# Nanobody variants against a CdiI immunity protein domain-containing protein

The target is a CdiI immunity protein domain-containing protein from Gammaproteobacteria.

Target sequence: MSGFESFVVDAQQCAALFRLGRDVEAGLAMIELIDEMHPRLDSTPRESQQQWAFLLGEMFACQEAQNWLALADYLEYELVEILTDNLSL

Starting nanobody, numbered sequentially along the chain: EVQLVESGGGLVQPGGSLRLSCAASGFIFEFSILSWVRQAPGKGLEWVAVISGASGSTDYVDSVKGRFTISRDNAKKSLYLQMNSLRAEDTAVYYCARIFPFSGDPFNSLIIVRGQGTLVTVSS

The predicted pose of the binder on its target:
């Protein structure tokens, strides 16, 4: 399994934790996941990096607002989409 | 490697000023929620100040409001604490921290990582 496929699984698991109301556990897992992903996306096309930067801003805004369900949606859908698009590279 | 390195501590007289700095590396600085916490001799950790990453909003514990200012420079990946009108009770080791807020009180957060600290001594 490539590193990006592992990130997809981790993002989905993290979203599931948020939906179960395990916010602290999910949030710490999300932060670790993002920190591990970020340097790997540096080698992707500029447009993907721009999408990544925008998504990060939205996700951290959700965290600050404690909008955990919106954050779970970003993890499960938008983040997985960016990761899936980069699996073909 | 995640690192937070504090500096700027020292000995200062009551009423004096110090500026603490924190150099960060190994994580997404510009979106991180950051805080200064302190530990006075023989005491537990006390929250001092917090600055959000997305909004840049700040908050302070009541005992330092009007005297301390937290700020950040995302380009330099640096966090600062300007401390004015220092008092003996401000004597502590000051830590820079990346935090995770899980309640409506930003001072009820988890510390994800912190540095080794910088000692501030306020004494005549």
């Amino acid at each position: 399994m490539s590193g990006f496929e592992s990130f997809v699984v981790d993002a989905q698991q993290c979203a599931a934790l948020f939906r179960l109301g395990r916010d602290v556990e999910a949030g710490l897992a999300m932060i670790e996941l993002i920190d591990e992903m970020h340097p790997r996306l540096d080698s992707t096309p500029r447009e993907s990096q721009q999408q990544w930067a925008f998504l990060l801003g939205e996700m951290f805004a959700c965290q600050e607002a404690q909008n955990w369900l919106a954050l779970a949606d970003y993890l499960e859908y938008e983040l997985v989409e960016i990761l899936t698009d980069n699996l073909s590279l | 490697e995640v690192q937070l390195v504090e500096s700027g501590g020292g000995l200062v007289q009551p009423g004096g000023s110090l500026r603490l700095s924190c150099a960060a590396s190994g994580f997404i600085f510009e979106f991180s929620i950051l805080s200064w916490v302190r530990q006075a001799p023989g005491k537990g950790l006390e929250w001092v100040a917090v600055i959000s990453g997305a909004s840049g909003s700040t908050d302070y514990v009541d005992s330092v409001k009007g005297r301390f200012t937290i700020s950040r420079d995302n380009a330099k990946k640096s966090l600062y604490l300007q401390m004015n009108s220092l008092r003996a009770e401000d004597t502590a080791v000051y830590y820079c921290a990346r935090i995770f807020p899980f309640s409506g009180d930003p001072f009820n957060s988890l510390i994800i990582v912190r540095g080794q600290g910088t000692l501030v001594t306020v004494s005549s």

All structures and binding outcomes here are predicted by a computational model, not measured.

## F31I

The first step replaces the binder's Phe31, a CDR1 residue lying against target Leu56, Gly57 and Phe60, with isoleucine. By the model, the variant is less likely to bind than the starting design. It has no reliable pose, possibly because isoleucine covers less of this helical surface than the ring does.

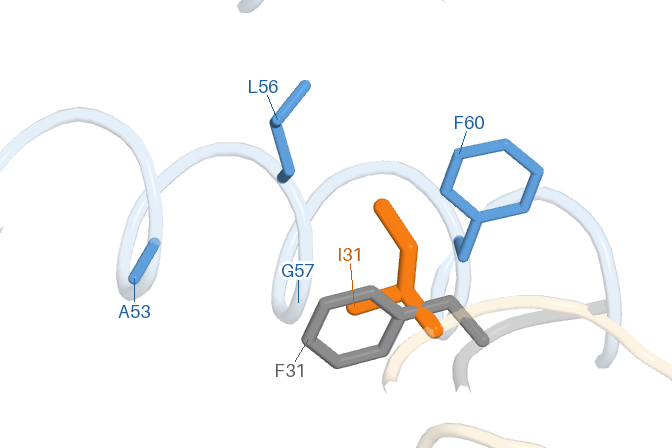
F31I is shown with the old side chain in gray, the new one in orange and target Ala53, Leu56, Gly57 and Phe60 in blue. Each close-up shows one of several predicted models, with close polar atoms joined by dashes; the discussion ignores those that don't recur across predictions.

## A54E

In CDR2, the binder's Ala54, whose backbone hydrogen-bonds to target Glu64, becomes glutamate. The modelled likelihood of binding is essentially unchanged, and the starting design remains the running best. Glu54 keeps the bond, as expected for a contact that does not use the side chain.

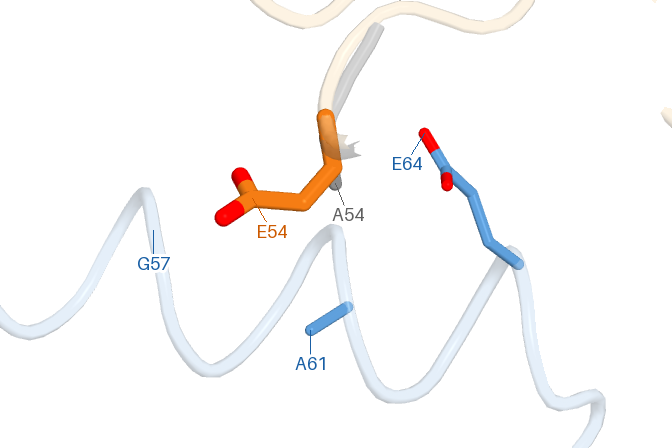
A54E appears beside target Gly57, Ala61 and Glu64.

## G53K

Lysine replaces the binder's Gly53, which also bonds to target Glu64 through its backbone. The model rates this variant less likely to bind. No dependable pose emerges, so it is only an inference that the loop needs glycine's small size or flexibility here.

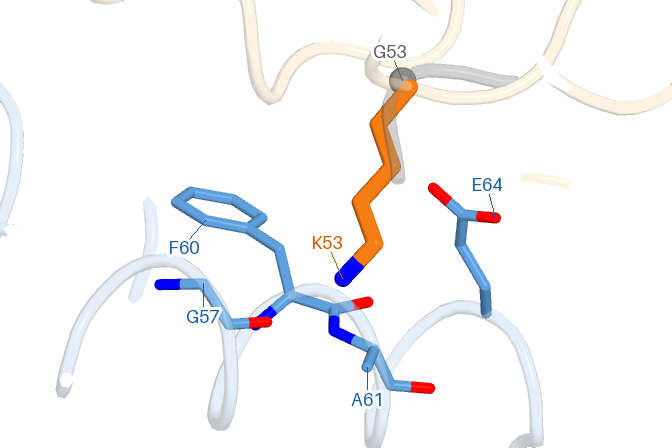
G53K is laid onto the earlier pose, near target Gly57, Phe60, Ala61 and Glu64.

## R98M

The binder's Arg98, in CDR3, forms a salt bridge with target Asp35, and this step changes it to methionine. Binding becomes less likely, according to the model, and the nanobody's placement is uncertain. Methionine is long but uncharged, which points to the missing charge pair as the cause.

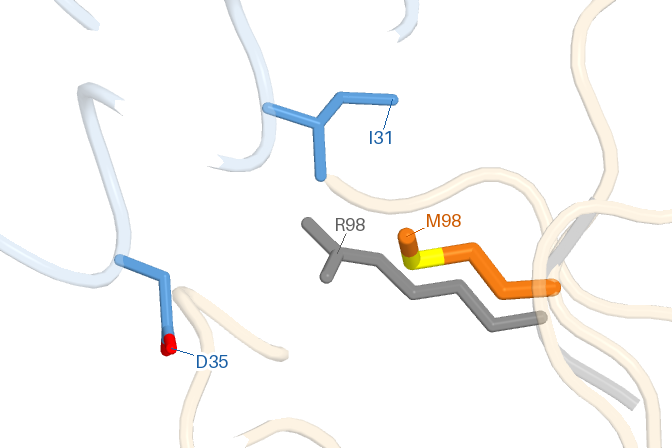
R98M is drawn with target Ile31 and Asp35.

## F27H and F100N

The binder's Phe27, which grazes target Asp35 from CDR1, becomes histidine. Its Phe100, which sits in CDR3 among target Gly27, Leu28, Ile31, Gln63 and Trp68, becomes asparagine. The pair is far less likely to bind, by the model, and yields no trustworthy pose. A small polar amide probably suits this largely nonpolar site poorly, although neither change is tested alone.

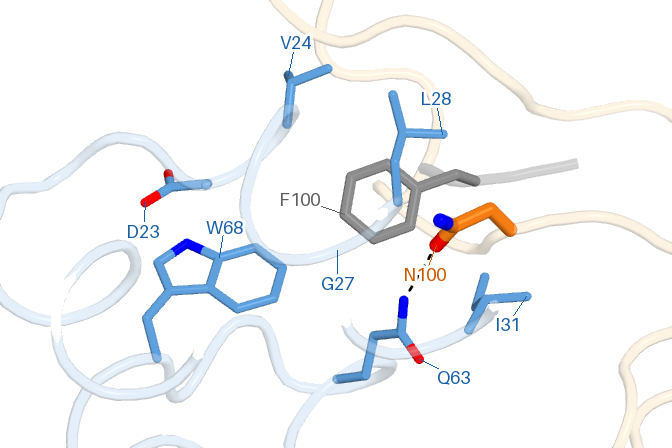
F100N is shown among target Gly27, Leu28, Ile31, Gln63 and Trp68.

## F100Y

This step adds only a hydroxyl to the binder's Phe100, in the same site between target Leu28, Ile31 and Trp68. The model finds binding far less likely and cannot settle on a pose. The site may have no room for the hydroxyl, or no partner to satisfy it once buried.

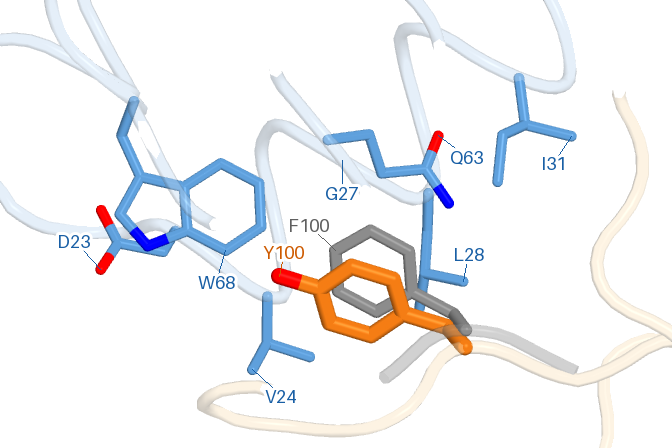
F100Y is overlaid on the earlier pose, with target Val24, Gly27, Leu28, Ile31 and Trp68.

## L110I

The binder's Leu110, resting on target Leu28 from CDR3, changes to its isomer isoleucine. The variant is more likely to bind, by the model, and becomes the running best. Ile110 only brushes target Val24 and Leu28, so the contacts do not explain the gain.

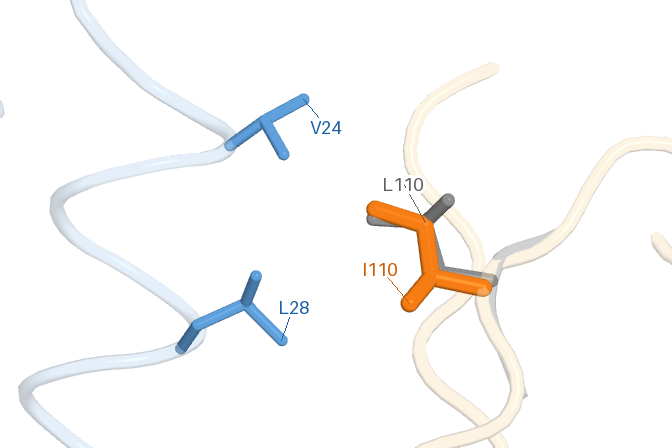
L110I appears next to target Val24 and Leu28.

## R98L

With Ile110 carried forward, leucine replaces the binder's Arg98, the partner of target Asp35. The predicted chance of binding falls far below that of the running best, with no reliable pose. Both uncharged replacements do poorly, supporting the inference that the salt bridge matters.

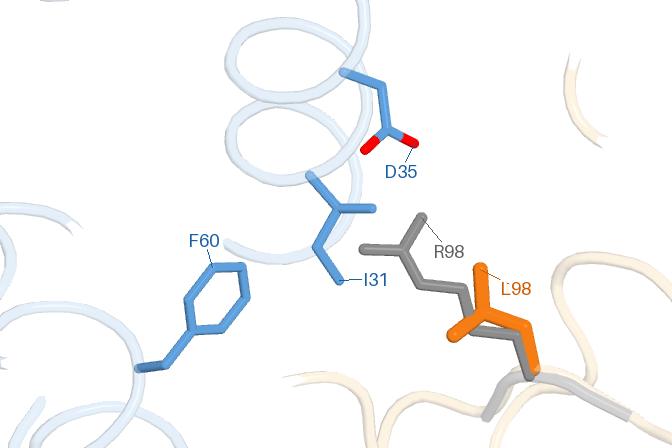
R98L is placed on the earlier pose, beside target Ile31, Asp35 and Phe60.

## F27Y and G53K

Tyrosine replaces the binder's Phe27, in marginal contact with target Asp35, while lysine again replaces its Gly53, a backbone partner of target Glu64. In the model, this combination is far less likely to bind. Its pose is unresolved. G53K was unfavorable alone and probably contributes, but the share due to F27Y is unknown.

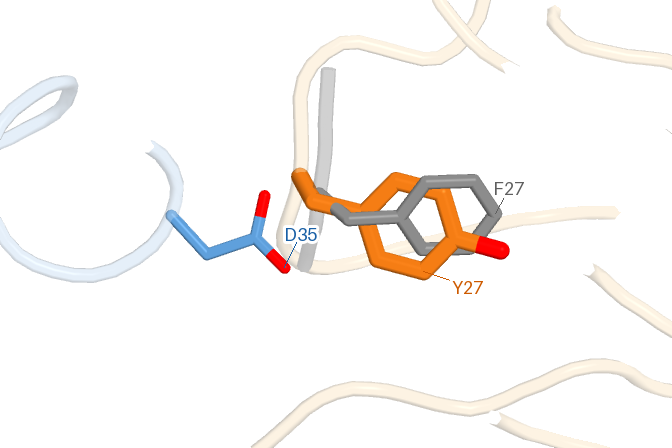
F27Y is superimposed on the earlier pose, near target Asp35.

## A54I

In the running best, the binder's Ala54 touches target Ala61 and hydrogen-bonds to target Glu64. Changing it to isoleucine makes binding more likely, by the model, and the change is kept. Ile54 retains the backbone bond and lies against target Gly57, Phe60, Ala61 and Glu64. Since glutamate brought no gain here, the benefit probably comes from nonpolar coverage of the helix rather than size alone.

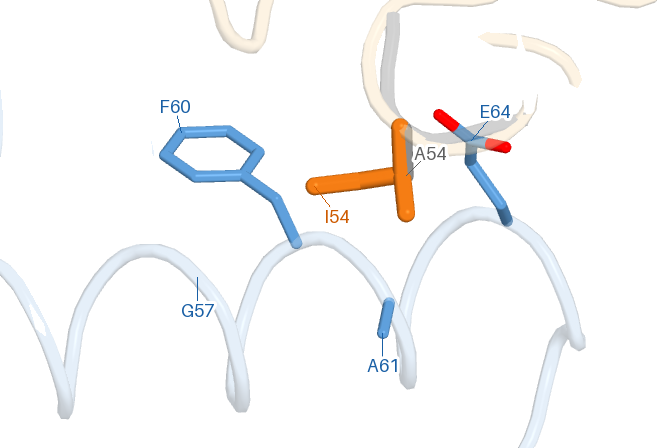
A54I is drawn against target Gly57, Phe60, Ala61 and Glu64.

## F31I and P101N

The binder's Phe31, on target Leu56, Gly57 and Phe60, again becomes isoleucine. In CDR3, its Pro101, which lightly touches target Gln63, Gln66 and Trp68, becomes asparagine. The model judges the pair more likely to bind, and both changes enter the running best.

Ile31 of the binder contacts only target Phe60, while Asn101 makes a backbone hydrogen bond to Gln66 in a target loop. The binder's Ser103 loses its own bond to that glutamine, and its Ile112 loses contact with target Leu28. Removing proline may free the backbone to bond more favorably. However, F31I was tested alone only on the starting design, so the credit cannot be assigned.

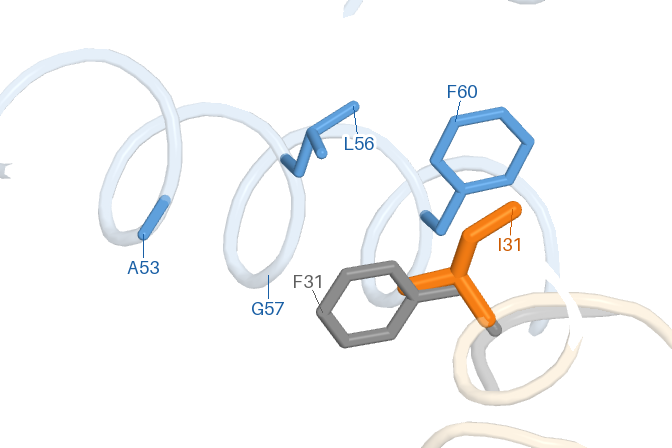
F31I is shown alongside target Ala53, Leu56, Gly57 and Phe60.

## I33K

The binder's Ile33, in CDR1, leans on target Glu64 and here becomes lysine. Binding is far less likely, by the model. Despite its complementary charge, Lys33 finds no stable target contact, and backbone bonds vanish from binder Gly53 to target Glu64 and from binder Asn101 to target Gln66. The long side chain may disturb the neighboring loops.

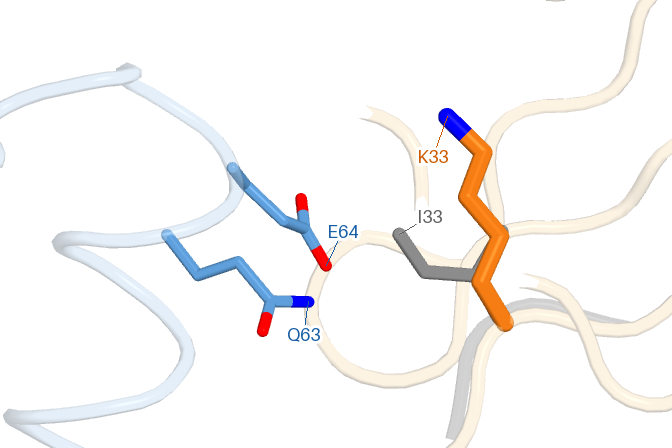
I33K appears with target Gln63 and Glu64.

## I31F and F100G

This step returns the binder's Ile31, on target Phe60, to phenylalanine. It also puts glycine in place of the binder's Phe100, now contacting target Val24, Gly27, Leu28, Ile31, Gln63 and Trp68. The model makes the result less likely to bind than the running best.

Binder Phe31 regains target Leu56 and Gly57, but Gly100 holds no lasting contact. The binder's Phe102 picks up target Gly27, Leu28 and Trp68, while its Ser55 loses its hydrogen bonds to target Glu64. Phe102 seems to fill part of the vacated site, which, along with the restored Phe31, may cushion the loss.

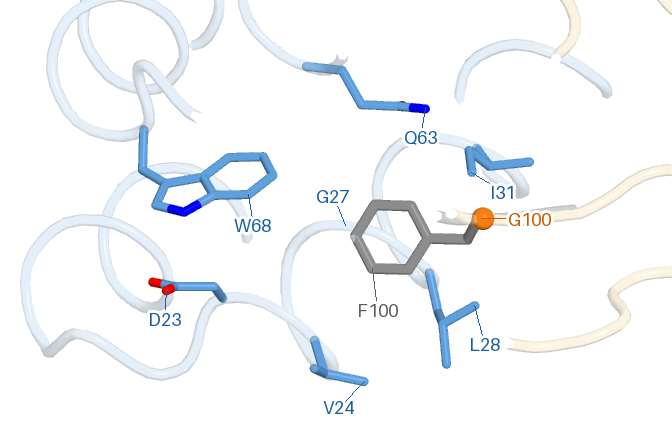
F100G is drawn among target Val24, Gly27, Leu28, Ile31, Gln63 and Trp68.

## I28T

Threonine replaces the binder's Ile28, a CDR1 residue set against target His38 and Leu56. The modelled likelihood of binding drops. Thr28 still touches target His38 and adds backbone and side-chain hydrogen bonds to target Asp35, but no longer reaches Leu56. The new bonds, which compete with water, apparently do not repay the lost nonpolar contact.

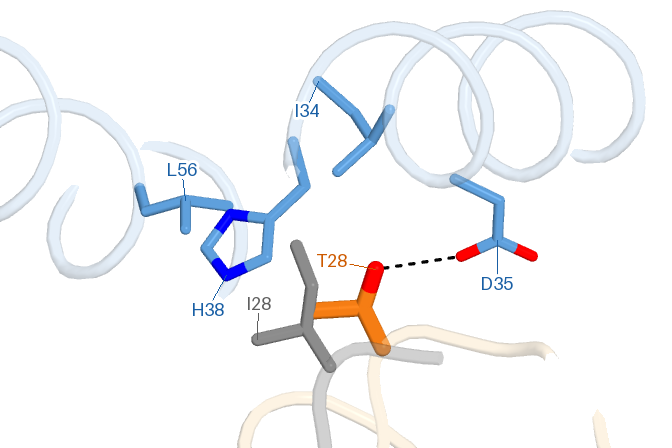
I28T is shown near target Ile34, Asp35, His38 and Leu56.

## F27R and F100T

The binder's Phe27, at the fringe of target Asp35, becomes arginine, and its Phe100, in the site lined by target Leu28, Ile31 and Trp68, becomes threonine. By the model, this variant is far less likely to bind. There is no credible pose to inspect. Loss of the Phe100 ring is the likelier cause, given that position's sensitivity, though the two effects are not separated.

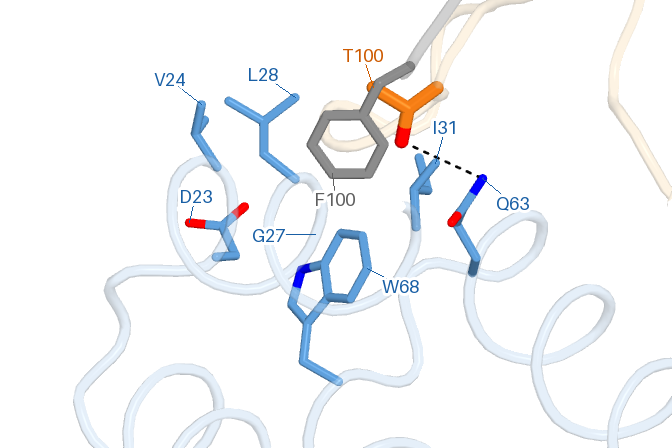
F100T appears amid target Val24, Gly27, Leu28, Ile31, Gln63 and Trp68.

## I33D

Aspartate replaces the binder's Ile33, which rests on target Glu64. The model finds binding about as likely as before, and the running best stands. Asp33 brings a like charge close to Glu64, which loses its backbone bonds from binder Gly53 and Ile54 and its packing with Ile54. These contacts do not explain the tolerance, but comparison with lysine suggests that length may matter more than charge pairing here.

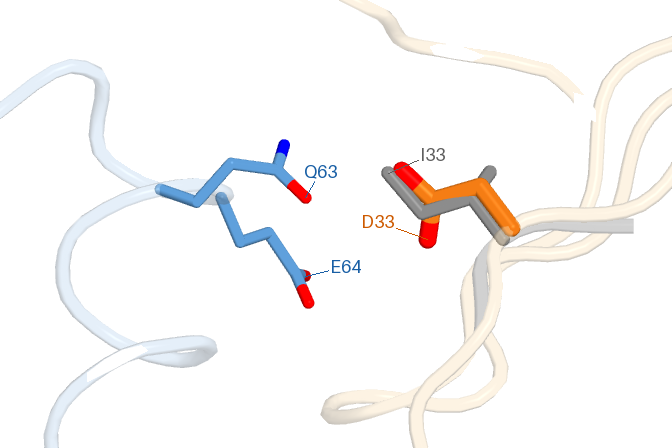
I33D is drawn beside target Gln63 and Glu64.

## F31I, A54I, P101N and L110I together

The best design overall carries these four changes and, by the model, is far more likely to bind than the start, with a confidently predicted interface.

Final sequence: EVQLVESGGGLVQPGGSLRLSCAASGFIFEISILSWVRQAPGKGLEWVAVISGISGSTDYVDSVKGRFTISRDNAKKSLYLQMNSLRAEDTAVYYCARIFNFSGDPFNSIIIVRGQGTLVTVSS

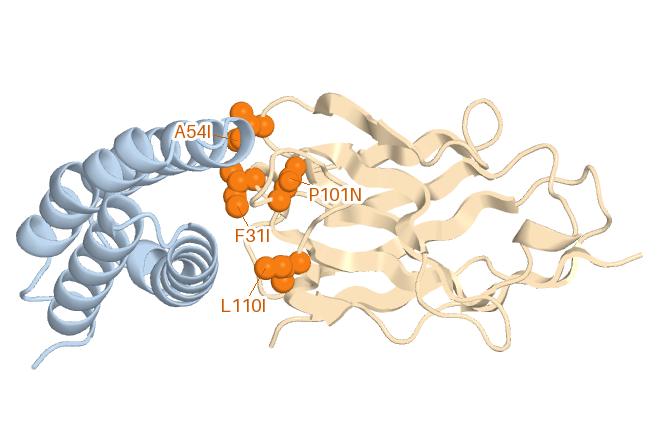
The whole final complex shows the target in pale blue, the binder in pale orange and the side chains that differ from the start as orange spheres.

## What the predictions favor

In the binder's CDR3, the predictions favor phenylalanine at 100, filling the site around target Gly27, Leu28, Ile31 and Trp68, and arginine at 98, paired with target Asp35. The nonpolar Phe102, Ile110 and Ile112 cover target Val24, Leu28 and Ile31, respectively, and the backbone of Asn101 reaches target Gln66.

In CDR2, they favor glycine at 53 and a larger nonpolar residue such as isoleucine at 54, both joining Ser55 in hydrogen bonds to target Glu64. In CDR1, they favor a nonpolar residue at 28 that reaches target Leu56. Isoleucine at binder position 31 is supported only alongside the other retained changes.

The changes to avoid in the binder are a hydroxyl on Phe100 and probably removal of its ring, uncharged replacements for Arg98, threonine at 28, and lysine at 33 or 53, even though the target's acidic Glu64 lies close by.